# Tuning a nanobody against a head-to-tail stopper

The target, a head-to-tail stopper protein: MNAADAIAAAWFVWPVSVQRHAGEGPYEPAFDPAVTVLGKITTKRKLVKAADGSEVISEARVSMHVNTLTIPVGSLVTFPPEFGGRTAVVLAEQRHDDGNGLTPNFYSIDLT

The starting binder, a 119-residue nanobody: QVQLVESGGGLVQAGGSLRLSCAASGSIGFIAEMGWYRQAPGKQRELVATITSSGTINYADSVKGRFTISRDNAKNTVYLQMNSLKPEDTAVYYCRHLILRGRLGYDYWGQGTQVTVSS

Structure prediction before any mutation:
């Protein structure tokens, strides 16, 4: 078990439903079917840069295994009931991978 | 700008019913989710019910079987039918719309409507 797998087993225990942004239709956005991803949920307001460079307030962050398939900006994430059960939109995403395995590697998204 | 206006709150006896409405107006984009939340004094705001653009519905366990959420897409309006009301349902009820414009998401909240259930 490498460090990323050990971190995932210890910290990423909350199921979130993810619908990845799949493109824009003529009248509405398109999404992939929902899938469940395990993560660590942090409900803390923070200022983040959105994809257009503007500063926006994030209400939550989900941290996941470093090898999680990218969850693009504009994707939908639904929290489990323990965290209010709401659906939020991905504002920003970051992959924390130092390439050497000596520090914790993970994937995170900031949400509305 | 989007404005949400709730209506239908009030005082009702336990066992009674109320129907809440929330109408959206303004520059409305794609509404990915509509929902109802409530906040009793001294408590955190909690989810009551949500309905997505695809029709997927979620209820808090405390209201399942008593409350019904529905939407009228032509009017950009979400409803909450509340039956078999209990004193513990007393709260300010807030309407929420999750609106997408391109890849950006925006939360809009109504001003809240008071629901008071007397024993």
């Amino acid at each position: 078990m490498n460090a990323a797998d050990a971190i995932a087993a210890a910290w990423f225990v909350w199921p979130v439903s993810v619908q990845r942004h799949a493109g824009e239709g003529p009248y509405e956005p398109a999404f992939d079917p929902a899938v469940t991803v395990l993560g660590k949920i942090t409900t803390k307001r923070k200022l983040v840069k959105a994809a257009d460079g503007s500063e926006v307030i994030s209400e939550a962050r989900v941290s996941m295994h470093v090898n999680t398939l990218t969850i693009p900006v504009g994707s939908l994430v639904t929290f489990p009931p323990e965290f209010g059960g709401r659906t939020a939109v991905v504002l920003a995403e970051q992959r924390h991978d130092d390439g050497n395995g000596l520090t914790p590697n993970f994937y995170s998204i900031d949400l509305t | 700008q989007v404005q949400l206006v709730e209506s239908g709150g009030g005082l009702v006896q336990a066992g009674g019913s109320l129907r809440l409405s929330c109408a959206a107006s303004g520059s409305i984009g794609f509404i990915a989710e509509m929902g109802w939340y409530r906040q009793a004094p001294g408590k955190q705001r909690e989810l009551v019910a949500t309905i997505t653009s695809s029709g997927t519905i979620n209820y808090a366990d405390s209201v399942k079987g008593r409350f019904t959420i529905s939407r009228d897409n032509a009017k950009n309006t979400v409803y909450l039918q509340m039956n078999s009301l209990k004193p513990e349902d007393t709260a300010v009820y807030y309407c929420r719309h999750l609106i997408l414009r391109g890849r950006l998401g925006y939360d809009y909240w109504g001003q809240g409507t008071q629901v008071t259930v007397s024993s």

The site centered on a largely nonpolar surface formed by the target's strands, including Leu76, Thr87, Ala88 and Val89. Loops around it supplied His21, Glu28, Pro29, Phe31, Val73 and Arg86. The nanobody met this surface mainly with its CDR1 and CDR3 loops. Residues are numbered sequentially along each chain, not by an antibody scheme.

All structures and binding outcomes here were predictions from modeled complexes, not measurements. Each candidate was built on and compared with the template, the best design up to that point.

## 1. Leu100→Tyr

Leu100→Tyr was predicted to make the nanobody bind worse. This CDR3 leucine had rested against the target's Phe31, Leu76 and Val89. Tyrosine gave no reliable binding pose, perhaps because its larger ring fitted that greasy patch poorly. Leucine stayed.

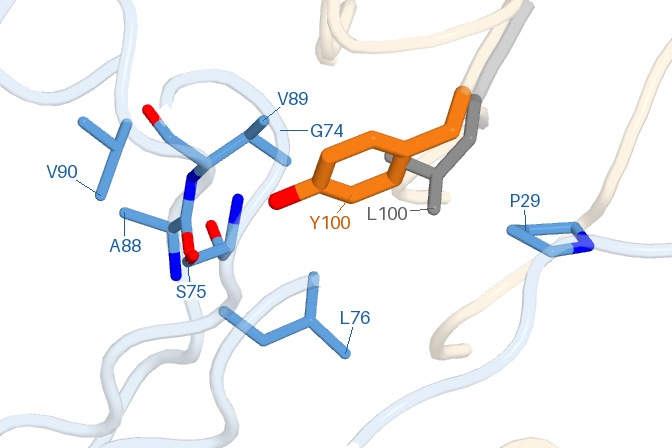
Leu100→Tyr overlaid on the template's pose, with the old side chain gray, the new one orange, and target residues including Pro29, Leu76 and Val89 blue. Dashes in these pictures mark polar contacts in a single prediction; some don't hold up in repeat predictions, and the text doesn't count them.

## 2. Leu100→Phe

With Leu100→Phe, predicted binding went down. Phenylalanine lacks tyrosine's hydroxyl, yet the pose was again uncertain, suggesting that ring size or shape mattered more than polarity. The template was unchanged.

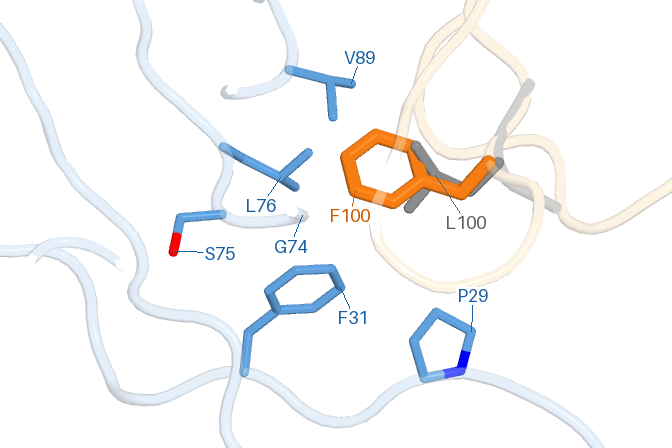
Leu100→Phe overlaid near target Phe31, Leu76 and Val89.

## 3. Glu33→Tyr, Gly102→Ser, Arg103→Ala

The binder received Glu33→Tyr, Gly102→Ser and Arg103→Ala. What followed was weaker predicted binding. In the template, Glu33 hydrogen-bonded to target Thr87, while Arg103 lay against target His21, Val73 and Gly74 and bonded to the Val73 backbone. Gly102 only grazed target Glu24. Losing either polar anchor could explain why this discarded candidate found no clear placement.

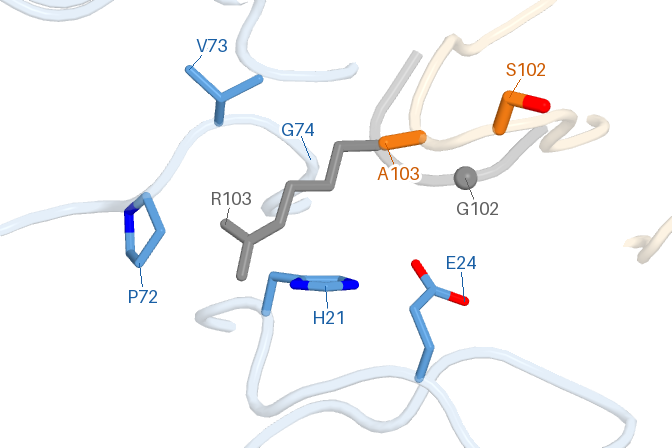
Arg103→Ala and Gly102→Ser with target His21, Glu24 and Val73.

## 4. Ala32→Ser, Leu98→Pro, Arg103→Asp

Ala32→Ser, Leu98→Pro and Arg103→Asp made the nanobody a poorer predicted binder. Ala32 had touched target Leu76, and Leu98 had covered target Thr87, Ala88 and Val89. Serine added polarity, proline constrained the backbone and aspartate reversed a charge. Any of these might have unsettled the complex, which could not be modeled reliably. None was kept.

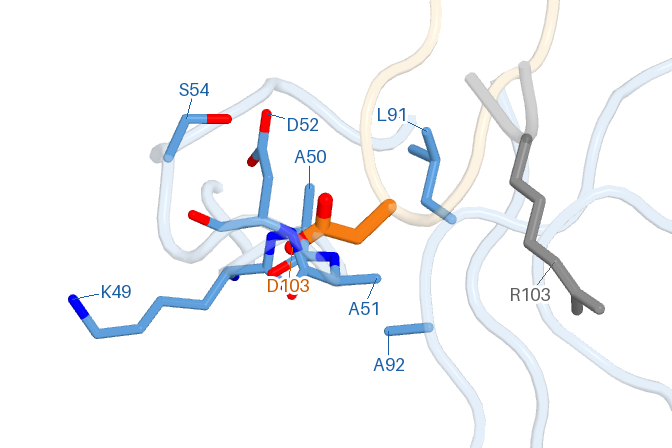
Arg103→Asp overlaid near target Lys49, Asp52 and Leu91.

## 5. Phe30→Trp, Gly105→Val

With Phe30→Trp and Gly105→Val, computed binding fell. Phe30 had leaned on target Glu28 and Pro29, while Gly105 brushed target Val89 and Thr112. Both substitutions added bulk, but without a trustworthy pose, crowding remained a guess. The template stood.

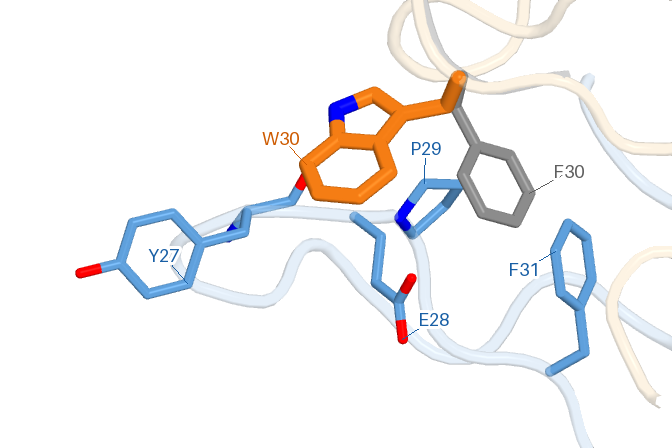
Phe30→Trp overlaid near target Tyr27, Glu28, Pro29 and Phe31.

## 6. Arg96→Gln

The binder was changed by Arg96→Gln, and predicted binding suffered. Arg96 had sat near the target's Arg86, another positive charge, but also hydrogen-bonded to the target's Thr87 backbone. Glutamine should have eased the repulsion, yet on this template it left the pose unresolved. Arginine was retained.

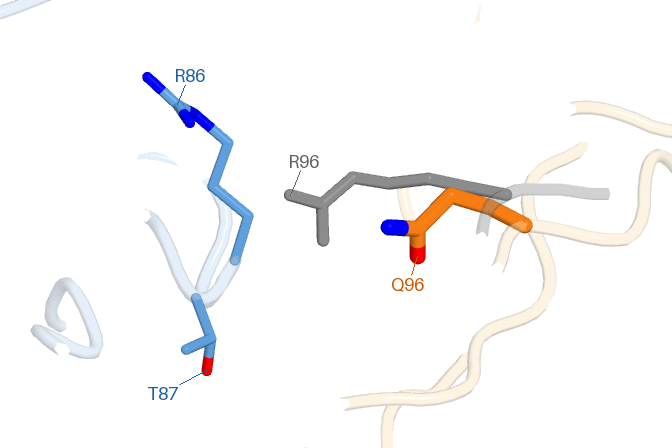
Arg96→Gln with target Arg86 and Thr87.

## 7. Ala32→Pro, Arg101→Lys

Ala32→Pro and Arg101→Lys were predicted to make the nanobody bind far better. Proline touched target Leu76 as alanine had, and neither residue at binder position 101 engaged the target consistently. Elsewhere, Leu100 lost target Leu76 and Arg103 lost target Gly74, so the contacts did not readily explain the gain. Proline may have stiffened CDR1 in a useful shape, though neither substitution was tested alone. This candidate became the template.

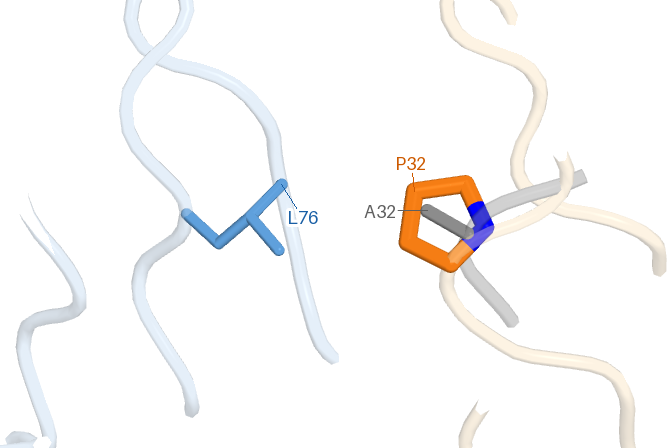
Ala32→Pro with target Leu76.

## 8. Glu33→Asp, Leu100→Phe, Arg103→Tyr

With Glu33→Asp, Leu100→Phe and Arg103→Tyr, predicted binding dropped sharply. No dependable pose emerged. Aspartate may have been too short to bond with target Thr87, and phenylalanine too bulky where leucine met target Pro29 and Val89. Tyrosine replaced an arginine that hydrogen-bonded to target His21 and the Val73 backbone. All were set aside.

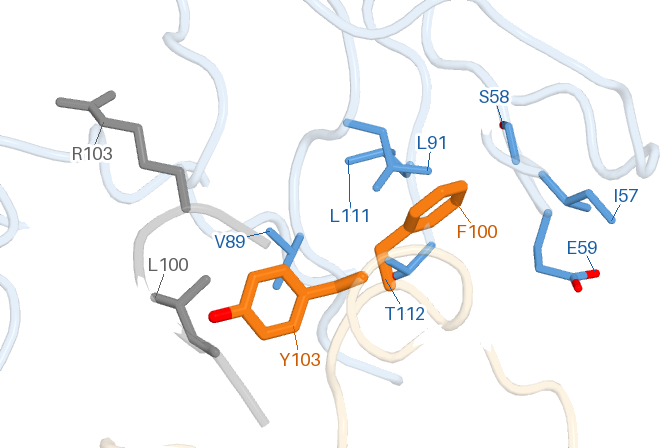
Arg103→Tyr and Leu100→Phe overlaid near target Glu59, Val89 and Leu91.

## 9. Phe30→Tyr, Pro32→Thr, Leu98→Tyr

The binder took on Phe30→Tyr, Pro32→Thr and Leu98→Tyr. The result was a large loss of predicted binding. Phe30 had contacted target Glu28, Pro29 and Phe31, Pro32 had met target Leu76, and Leu98 had spanned target Thr87 to Val89. Each replacement put a hydroxyl on a packing position, possibly disturbing the fit. The pose was uncertain, and the template remained.

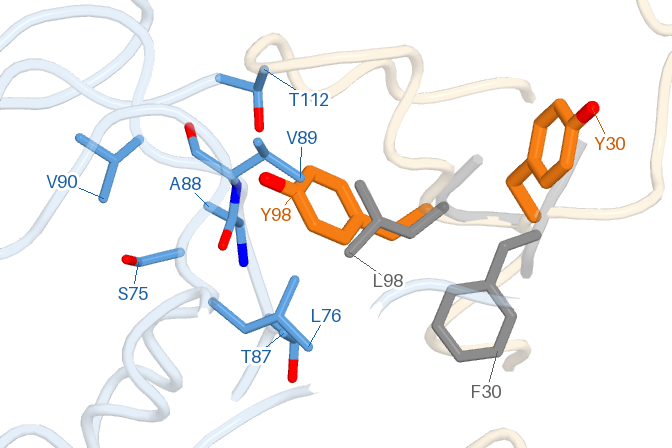
Leu98→Tyr and Phe30→Tyr overlaid near target Leu76, Thr87 and Val89.

## 10. Arg103→His

Arg103→His made predicted binding far worse. The nanobody no longer had a convincing placement. Histidine is shorter and mostly neutral, so it probably could not reproduce arginine's hydrogen bonds to target His21 and the Val73 backbone. This lone substitution showed that position 103 mattered in itself, and arginine stayed.

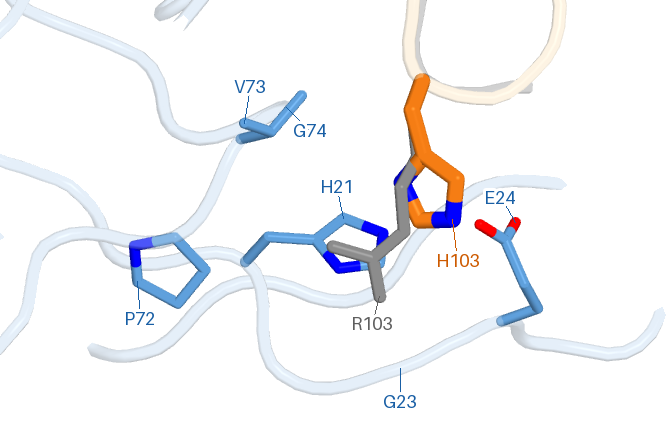
Arg103→His with target His21, Glu24 and Val73.

## 11. Phe30→Trp

With Phe30→Trp alone, modeled binding declined. Tryptophan kept the packing against target Glu28, Pro29 and Phe31 and added a hydrogen bond to Glu28. The binder's Leu47 also reached target Gly84, and its Asp107 formed a salt bridge with target Arg86. These extra contacts left the decline unexplained, and phenylalanine was kept.

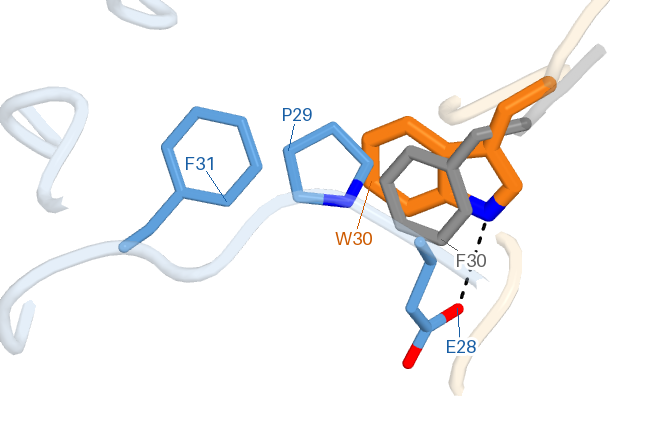
Phe30→Trp with target Glu28, Pro29 and Phe31.

## 12. Leu98→Gly, Leu100→Arg, Asp107→Ser

CDR3 was altered by Leu98→Gly, Leu100→Arg and Asp107→Ser. What followed was severely impaired predicted binding. Both leucines had pressed against target Val89, whereas Asp107 only skimmed target Thr112. Removing one nonpolar side chain and charging the other plausibly dismantled that packing, although the pose was too uncertain to tell. The candidate was dropped.

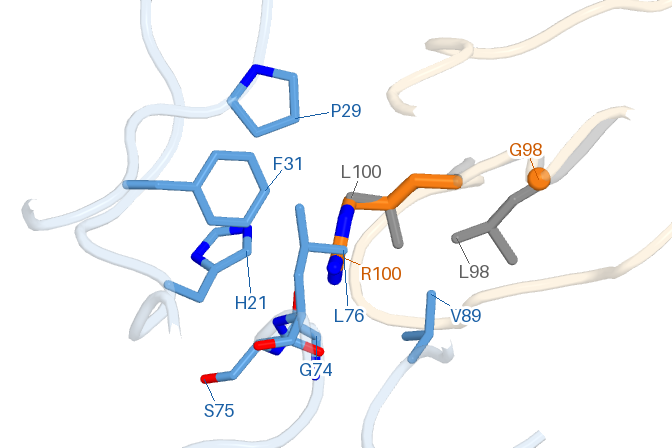
Leu100→Arg and Leu98→Gly overlaid near target Phe31, Leu76 and Val89.

## 13. Asp107→Asn

Asp107→Asn was predicted to make the nanobody bind better. Aspartate had scarcely reached target Thr112, but asparagine settled against it. The two side chains are similar in size, so losing the negative charge may have eased the approach to this last residue of the target chain. Asn107 joined the template.

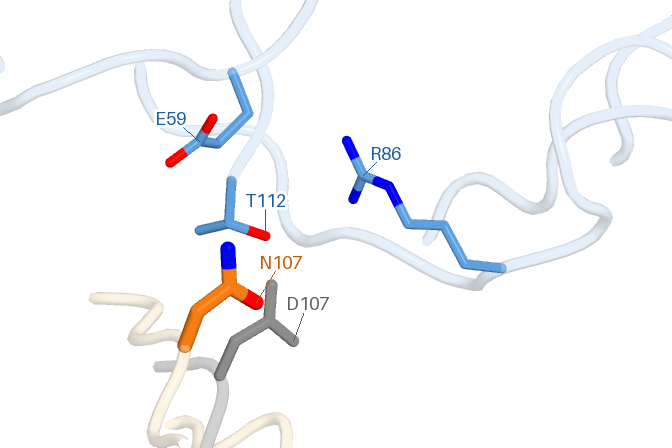
Asp107→Asn with target Glu59, Arg86 and Thr112.

## 14. Phe30→Met, Arg96→Val, Gly102→Lys

With Phe30→Met, Arg96→Val and Gly102→Lys, computed binding fell steeply. Methionine removed the ring lying on target Glu28, Pro29 and Phe31, and valine's side chain could not bond to target Thr87. Lysine added bulk where glycine had lightly brushed target His21 and Glu24. With no reliable pose, the effects could not be separated, and the template held.

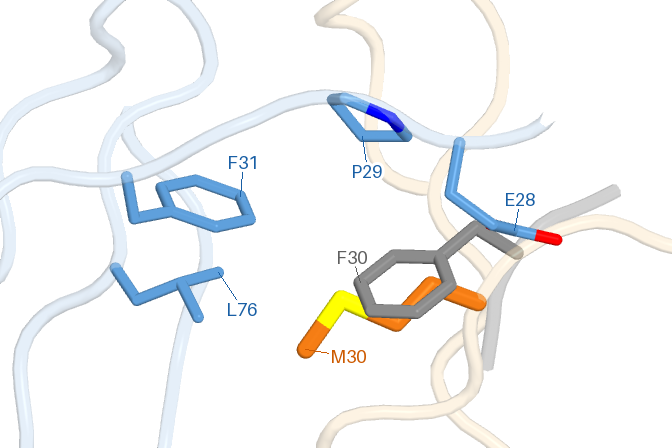
Phe30→Met with target Glu28, Pro29, Phe31 and Leu76.

## 15. Ser54→Asp, Arg96→Gln, Tyr106→Ser

The binder received Ser54→Asp, Arg96→Gln and Tyr106→Ser. What followed was stronger predicted binding. Gln96 gave up the bond to the target's Thr87 backbone but removed the like charge beside target Arg86. Before and after, position 54 made no lasting contact and position 106 only grazed target Thr112.

Elsewhere, framework Leu47 gained contact with target Arg86, and CDR2 Asn58 bonded to the target's Gly84 backbone and touched Gly85. Leu100 lost target Val89, and Asn107 lost target Thr112. Charge relief may have helped, but Arg96→Gln alone had fared worse on the starting design, so any benefit presumably depended on other substitutions. This candidate became the template.

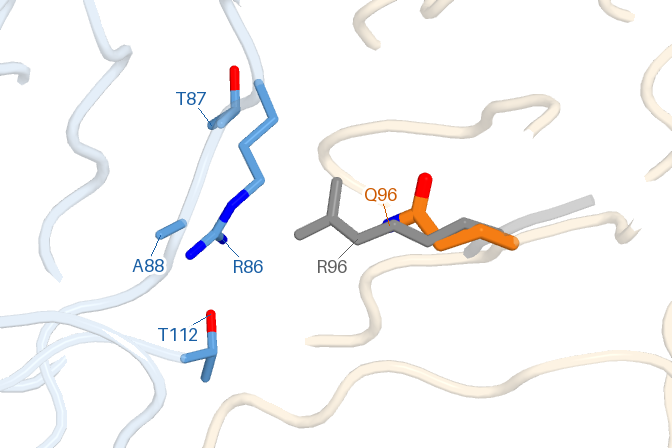
Arg96→Gln with target Arg86, Thr87, Ala88 and Thr112.

## 16. Glu33→Asn

Glu33→Asn made the nanobody a far poorer predicted binder. The shorter, neutral asparagine still touched target Thr87 but lost glutamate's hydrogen bonds to its backbone and side chain. Leu100 regained target Val89 and Leu47 traded target Arg86 for Gly84, apparently without compensating. Glutamate stayed.

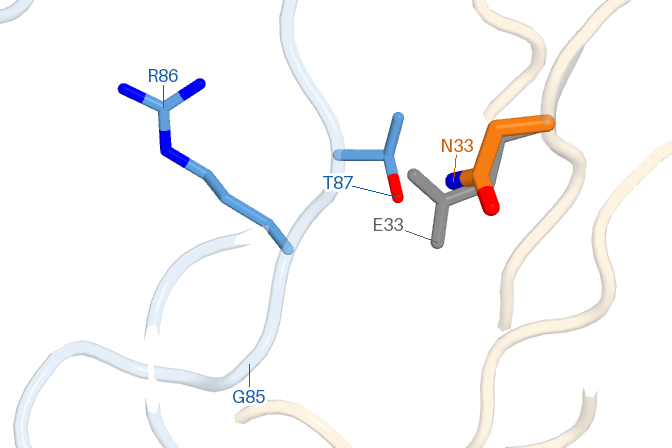
Glu33→Asn with target Gly85, Arg86 and Thr87.

## What the target wanted

Candidate 15 was the best overall, with far better predicted binding than the start and a confidently modeled interface. It carried Ala32→Pro, Ser54→Asp, Arg96→Gln, Arg101→Lys, Tyr106→Ser and Asp107→Asn.

Its sequence: QVQLVESGGGLVQAGGSLRLSCAASGSIGFIPEMGWYRQAPGKQRELVATITSDGTINYADSVKGRFTISRDNAKNTVYLQMNSLKPEDTAVYYCQHLILKGRLGSNYWGQGTQVTVSS

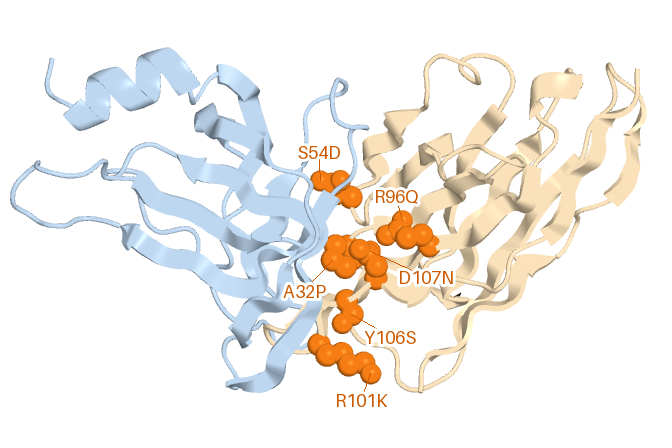
The final complex, with the target pale blue, the binder pale orange, and side chains that differ from the start as orange spheres.

The predictions favored long polar anchors: Glu33 hydrogen-bonding to target Thr87, and Arg103 to target His21 and the Val73 backbone. They also favored nonpolar packing, with Phe30 on the target loop around Pro29, Pro32 on target Leu76, Leu98 along target Thr87 to Val89, and Leu100 on target Phe31. The binder's Leu47, Asn58 and Leu104 completed the interface at target Arg86, Gly84–Gly85 and Asp52, respectively.

Neutral asparagine was preferred to aspartate at position 107, while Pro32 and Gln96 earned their places only alongside other substitutions. The clearest things to avoid, according to the models, were shorter side chains at positions 33 and 103, aromatic rings at 100, and tryptophan at 30.